Antibody variants against the U-box domain of Arabidopsis U-box protein 11

This site posed the problem of covering aromatic and aliphatic side chains while satisfying the charged and polar groups scattered among them. It spanned a helix and nearby loops in the U-box domain of Arabidopsis thaliana U-box domain-containing protein 11.

Target sequence: TIPVDFLCPVSLELMKDPVIVATGQTYERAYIQRWIDCGNLTCPKTQQKLENFTLTPNYVLRSLISRWCAEHNIE

Starting antibody Fv: VH: EVQLVESGGGLVQPGGSLRLSCAASGFTLSNYVMNWVRQAPGKGLEWVGEILKNPPTITTHYAESVKGRFTISRDDSKNSLYLQMNSLKTEDTAVYYCARLPSPFIPVRSPEDYIDPWGQGTTVTVSS VL: DIVMTQTPLSLSVTPGQPASISCKSSQSLLFMDTKTDLNWVLQKPGQSPQRLIYELSKRDSGVPDRFSGSGSGTDFTLKISRVEAEDVGVYYCMQSLLLPTFGQGTKLEIK

Here is the predicted structure of the unmutated complex.
Amino acid sequence: TIPVDFLCPVSLELMKDPVIVATGQTYERAYIQRWIDCGNLTCPKTQQKLENFTLTPNYVLRSLISRWCAEHNIE
Amino acid sequence: EVQLVESGGGLVQPGGSLRLSCAASGFTLSNYVMNWVRQAPGKGLEWVGEILKNPPTITTHYAESVKGRFTISRDDSKNSLYLQMNSLKTEDTAVYYCARLPSPFIPVRSPEDYIDPWGQGTTVTVSS
Amino acid sequence: DIVMTQTPLSLSVTPGQPASISCKSSQSLLFMDTKTDLNWVLQKPGQSPQRLIYELSKRDSGVPDRFSGSGSGTDFTLKISRVEAEDVGVYYCMQSLLLPTFGQGTKLEIK
């Protein structure tokens, strides 16, 4: 089973480009960017207001996901 | 009532340009993601592009088949959507629809949010 | 891009008989564990497309209850319990979870 921490809270699928938002939560870039571009001003998971719209790559999580996928023969 | 009306279609030679318009009534265009969808003769529906909501950013996306040749814009004072088509090819021959498509990213805030209208379409013919 | 694949592409049905149209997506259409963004659009002869079903199973206003949508994961179905002459047209599944995409369409005819 895929660890829940590796899944995007919006798409519920394994993240390929995890990004951190102002609340510290991590999402798949494409989904959170679309959330913001559609005029939503809150963090989807916490419902708190996003103080800014900067999306910061989560390289640690990306590395963990990549390693987990290699160990389980998942592409 | 919520309505979309396209105009500006016509006959144009390959390599030419054409600008389509879509007038919206019964709702404010800038509060929604708006789309252009086309249908070639005897074929299915093909998404052409979208324009996302006004602030904080205005973002557009396009199908690969039209990227670099087509531009979507919006005039909020006229509540109108536009599709500028350049370097037209015979493959661009189609009925072009403007549409508000269902989206889970757009929260329902008023009764008009429950309607996802399509226009009646405007025909573009690209031939020699 | 999310690929939407419909089967069959054409369907000929005797009035009063059931019809079933399949749609498969290349990835899950689930949104935040609360909605499935699978929609059905009908284009009747000579008309513009119109929404039929949204959020997997919700019928648009004025759509008869003989139409039902269902599915899970990446496999979805539109069913018409008793086909009537007014149901002729082309049915498309579509999603706009990411960049919008449509299935190929299924032409429904009365035999």

Every structure and binding effect here was computed, and none was measured. Binder residues are marked HC (heavy chain) or LC (light chain), and unmarked residues belong to the target. Numbering is sequential along each chain.

In the starting model, HC F105 in CDR-H3 lay against R34, W35 and C38 of the target helix, with a backbone hydrogen bond to N40. HC E50 in CDR-H2 formed a salt bridge with R34. CDR-L1 covered the target loop from V10 to E13, and CDR-L3 rested on Y31. Each design was built on and compared with the best so far, the incumbent.

1. HC F105A + LC F31V was predicted to impair binding severely. No reliable complex emerged, so the new contacts could not be read. One phenylalanine had covered the helix and the other V10 and W35. Shrinking them probably removed too much nonpolar surface, though their separate costs were unresolved.

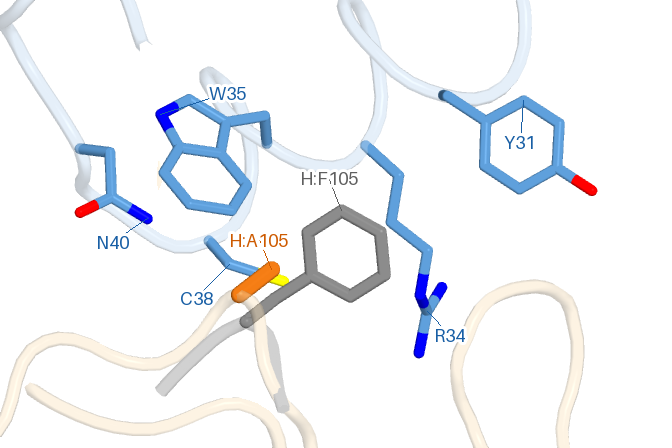
HC F105A is shown with the old side chain gray, the new one orange, and target Y31, R34, W35, C38 and N40 blue. Throughout, dashed lines are the polar contacts of just the one model drawn; only those that persist from model to model count as bonds in the text.

2. With HC V33W, predicted binding was essentially unchanged. The CDR-H1 valine had only grazed C38, whereas the indole lay against both R34 and C38. CDR-L3 gained backbone hydrogen bonding to R34, but HC L52 lost its packing with D37, as did HC I106 with C38. The gains and losses may have cancelled, and the starting design remained the incumbent.

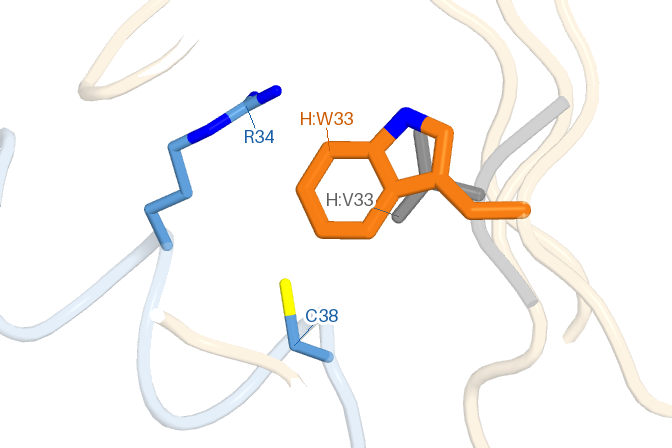
HC V33W is shown with target R34 and C38.

3. Predicted affinity decreased sharply with HC E50Y + HC T59L + HC P107N, and the antibody could not be placed with confidence. HC T59 and HC P107 had been only marginally in contact with D37 and N40, respectively. Loss of the salt bridge from HC E50 to R34, which neutral tyrosine cannot form, was therefore the likeliest cause, although it was not isolated.

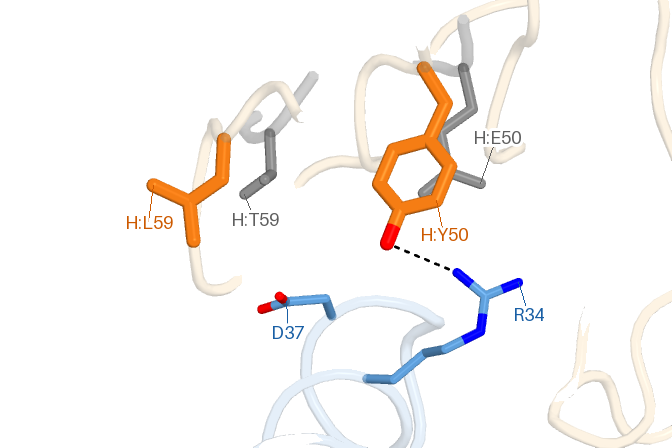
HC E50Y and HC T59L are shown with target R34 and D37.

4. HC L52P left predicted binding about where it was. Proline sat against D37 as leucine had. Further along CDR-H2, HC P56 met I36 and L41, and HC T57 hydrogen-bonded to D37. The loop seemed to tolerate a stiffer backbone, but the added contacts brought no evident benefit, and the change was dropped.

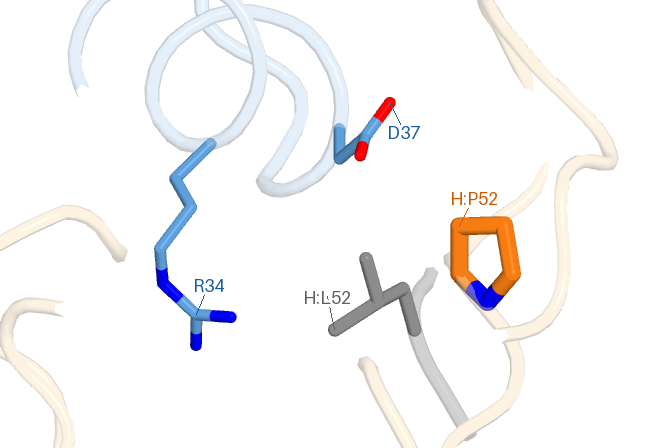
HC L52P is shown with target R34 and D37.

5. For HC E50A + HC F105E + LC L98K, predicted binding was greatly reduced, and no dependable binding mode was found. The changes removed the counter-charge for R34 and put charges where phenylalanine had covered the helix and leucine had met Y31. Burying such groups costs their hydration, so any of the three could have contributed.

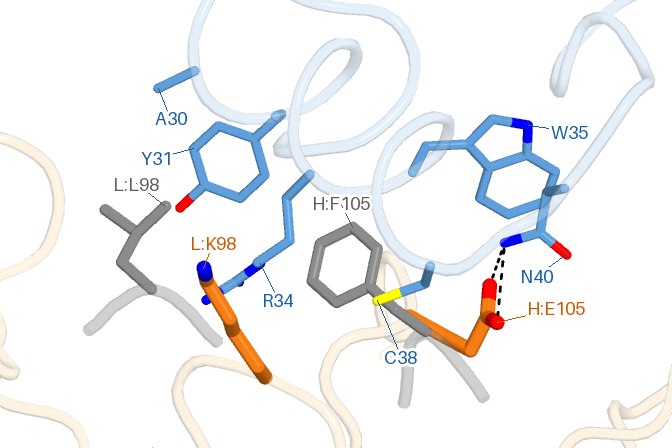
HC F105E and LC L98K are shown with target A30, Y31, R34, W35, C38 and N40.

6. HC T57R made no appreciable difference to predicted affinity. Neither threonine nor arginine at this CDR-H2 position engaged the target consistently, which probably explained the tolerance. New packing appeared elsewhere, including HC F105 with Y31 and HC P107 with N40, but the incumbent stayed.

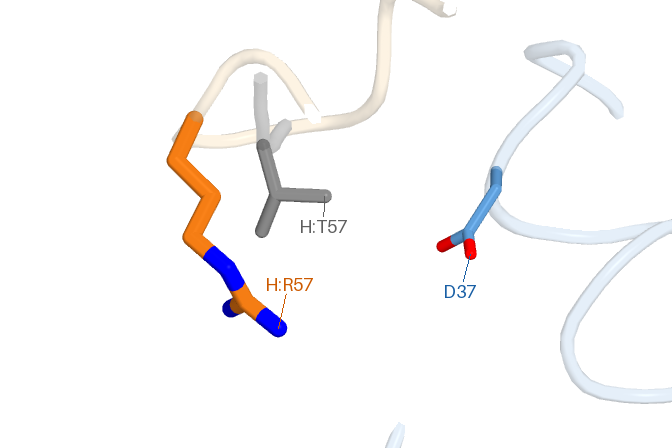
HC T57R is shown with target D37.

7. HC F105N + LC L98W + LC P100Q was predicted to impair binding greatly. Asparagine stayed against C38 and hydrogen-bonded to its backbone, but gave up the contacts with R34, W35 and N40. The tryptophan spread from Y31 onto A30 and R34, while LC position 100 remained at the fringe of R34. Hydrogen bonds from LC Q27 to Y31 and LC M32 to V10 also vanished. Broader CDR-L3 contact apparently could not make up for these losses, though no single change could be blamed.

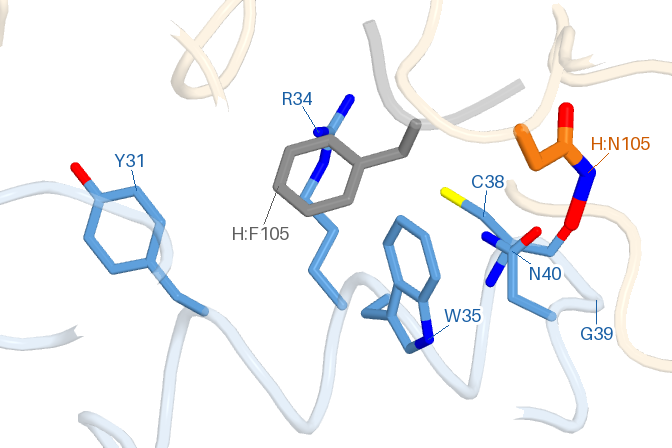
HC F105N is shown with target Y31, R34, W35, C38, G39 and N40.

8. Predicted binding was about the same with HC I106Q. The CDR-H3 isoleucine had leaned on C38, and glutamine found no lasting partner. That nonpolar contact therefore seemed dispensable, and the starting design was still the incumbent.

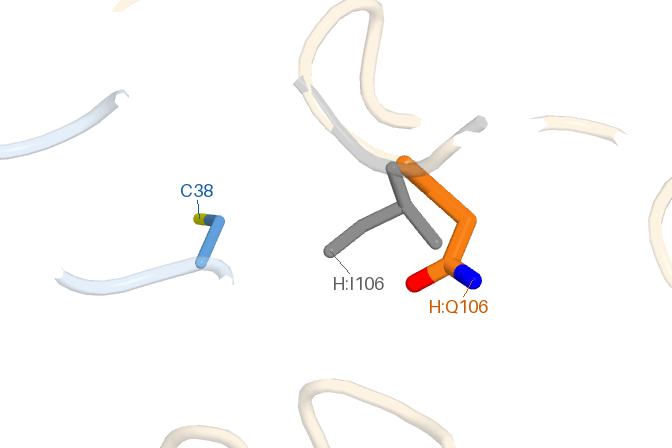
HC I106Q is shown with target C38.

9. With HC P102L + HC I106E + LC D33G, predicted affinity increased slightly. HC position 102 made no persistent contact before or after, glutamate took over the packing against C38, and glycine only skimmed V10 and L12, where aspartate had pressed against L12. HC F105 now reached V10 and Y31, and LC L97 gained a backbone hydrogen bond to R34, although LC M32 left W35. Removing a carboxylate from beside a leucine, or freeing CDR-H3 of a proline, might have helped. All three changes passed into the new incumbent.

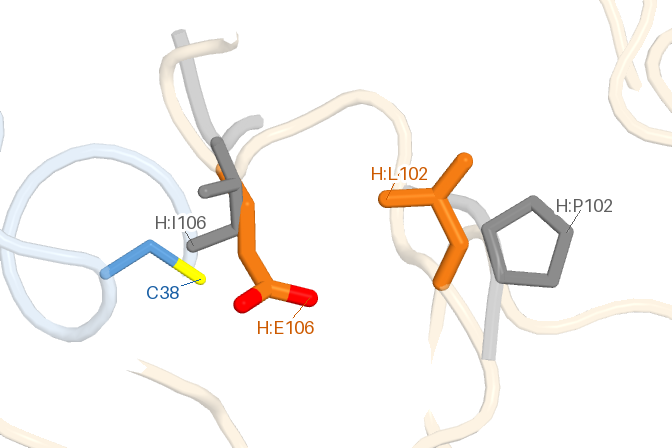
HC I106E and HC P102L are shown with target C38.

10. HC P56V + HC F105W was predicted to impair binding. Valine, like proline, scarcely reached F53, and tryptophan kept all the partners of phenylalanine. HC K53 gained main-chain hydrogen bonds to D37 and C38, but CDR-L1 lost its hydrogen bonds to Y31 and V10, along with the packing of LC F31 against V10. The larger ring may have displaced that loop, although the proline replacement could not be excluded as a cause. Neither change was kept.

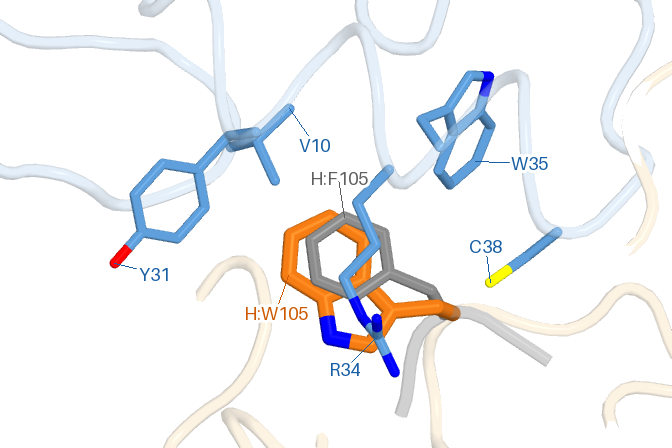
HC F105W is shown with target V10, Y31, R34, W35 and C38.

11. HC F105M was predicted to improve binding and became part of the incumbent. Methionine no longer reached V10, but it retained Y31, R34, W35, C38 and the backbone hydrogen bond to N40, while LC L98 gained packing against R34. Because this change came alone, the gain could be assigned to it. A flexible thioether probably fitted the helix surface better than a rigid ring while keeping it covered.

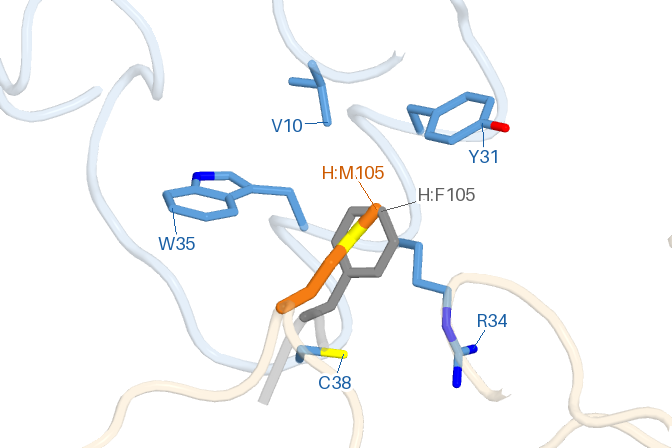
HC F105M is shown with target V10, Y31, R34, W35 and C38.

12. Predicted affinity decreased with HC M105F + HC E106Q. Phenylalanine regained V10, glutamine kept only a glancing contact with C38, and LC L98 lost its packing with R34. New hydrogen bonds from HC K53 and LC S28 evidently did not compensate. This agreed with the preference for methionine in design 11, though losing the glutamate may also have mattered. The incumbent held.

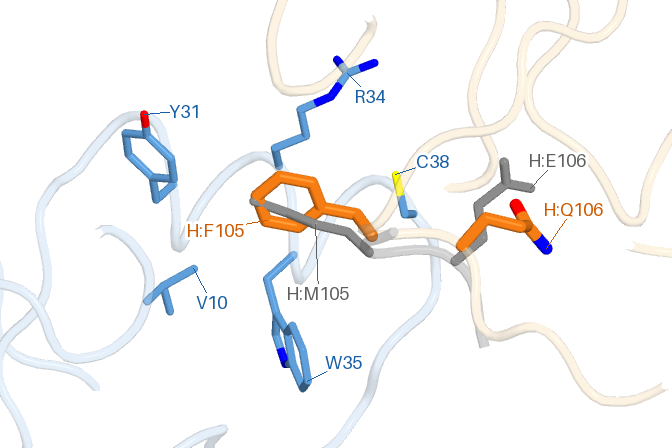
HC M105F and HC E106Q are shown with target V10, Y31, R34, W35 and C38.

13. After LC L97M, predicted binding was effectively unchanged. Methionine preserved both the packing against Y31 and the backbone hydrogen bond to R34. CDR-H2 gained contact with D37, while LC L98 lost its packing with R34. Either nonpolar side chain seemed adequate beside the tyrosine ring, and leucine was retained.

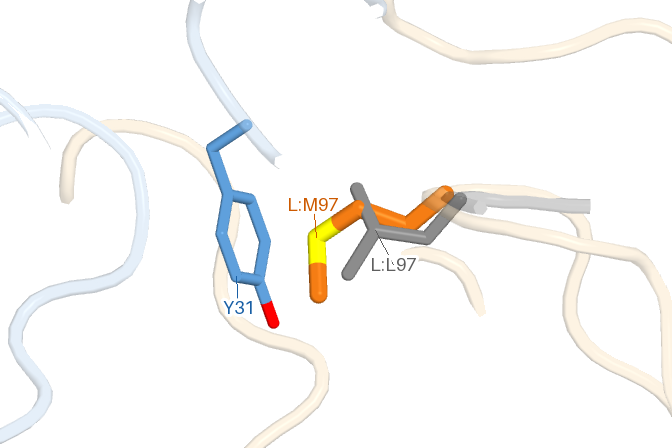
LC L97M is shown with target Y31.

14. With HC T57R + LC S96T, predicted binding was slightly improved, and both changes were carried forward. Arginine came just within reach of D37, and the CDR-L3 threonine brushed R34 as serine had. Weak attraction to D37 was plausible, but HC T57R alone had been neutral on the earlier background of design 6. The contacts did not clearly explain the gain.

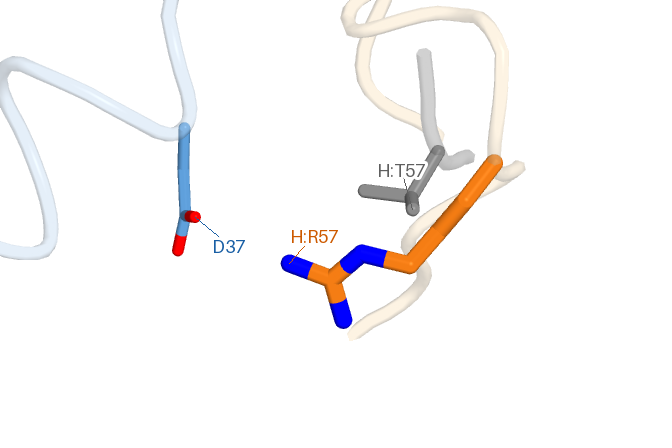
HC T57R is shown with target D37.

Design 14 was the best overall, carrying HC T57R + HC P102L + HC F105M + HC I106E + LC D33G + LC S96T. Its predicted binding was greatly improved over the start, and its interface was modelled with confidence.

Final sequence: VH: EVQLVESGGGLVQPGGSLRLSCAASGFTLSNYVMNWVRQAPGKGLEWVGEILKNPPRITTHYAESVKGRFTISRDDSKNSLYLQMNSLKTEDTAVYYCARLLSPMEPVRSPEDYIDPWGQGTTVTVSS VL: DIVMTQTPLSLSVTPGQPASISCKSSQSLLFMGTKTDLNWVLQKPGQSPQRLIYELSKRDSGVPDRFSGSGSGTDFTLKISRVEAEDVGVYYCMQTLLLPTFGQGTKLEIK

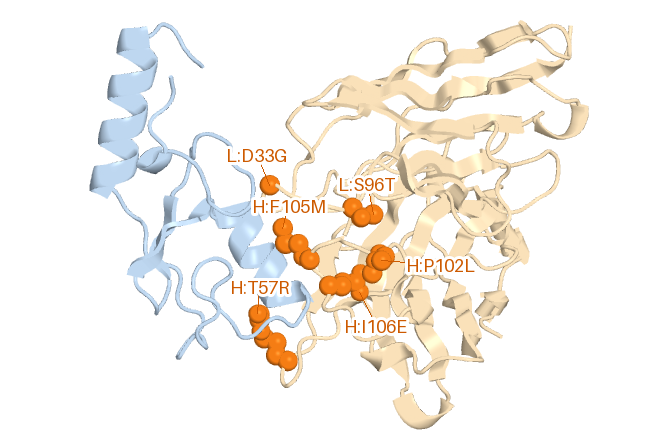
The final complex is shown with the target pale blue, the binder pale orange, and side chains that differ from the start as orange spheres.

The predictions favored a flexible, medium-sized nonpolar side chain at HC position 105, covering Y31, R34, W35 and C38 while its backbone bonded to N40. Methionine ranked above phenylalanine there. The best models also kept acidic HC E50 opposite R34, aliphatic LC L97 and LC L98 against Y31, and polar LC Q27 hydrogen-bonded to that tyrosine. Hydrophobic LC L30, LC F31 and LC M32 together covered V10, L12, W35 and P44, with a main-chain hydrogen bond to V10. HC positions 33, 52, 57 and 106 tolerated substitution. The predictions disfavored designs with alanine, asparagine, glutamate or tryptophan at HC position 105, and those lacking HC E50, LC F31 or LC L98, although all of these warnings came from combined changes.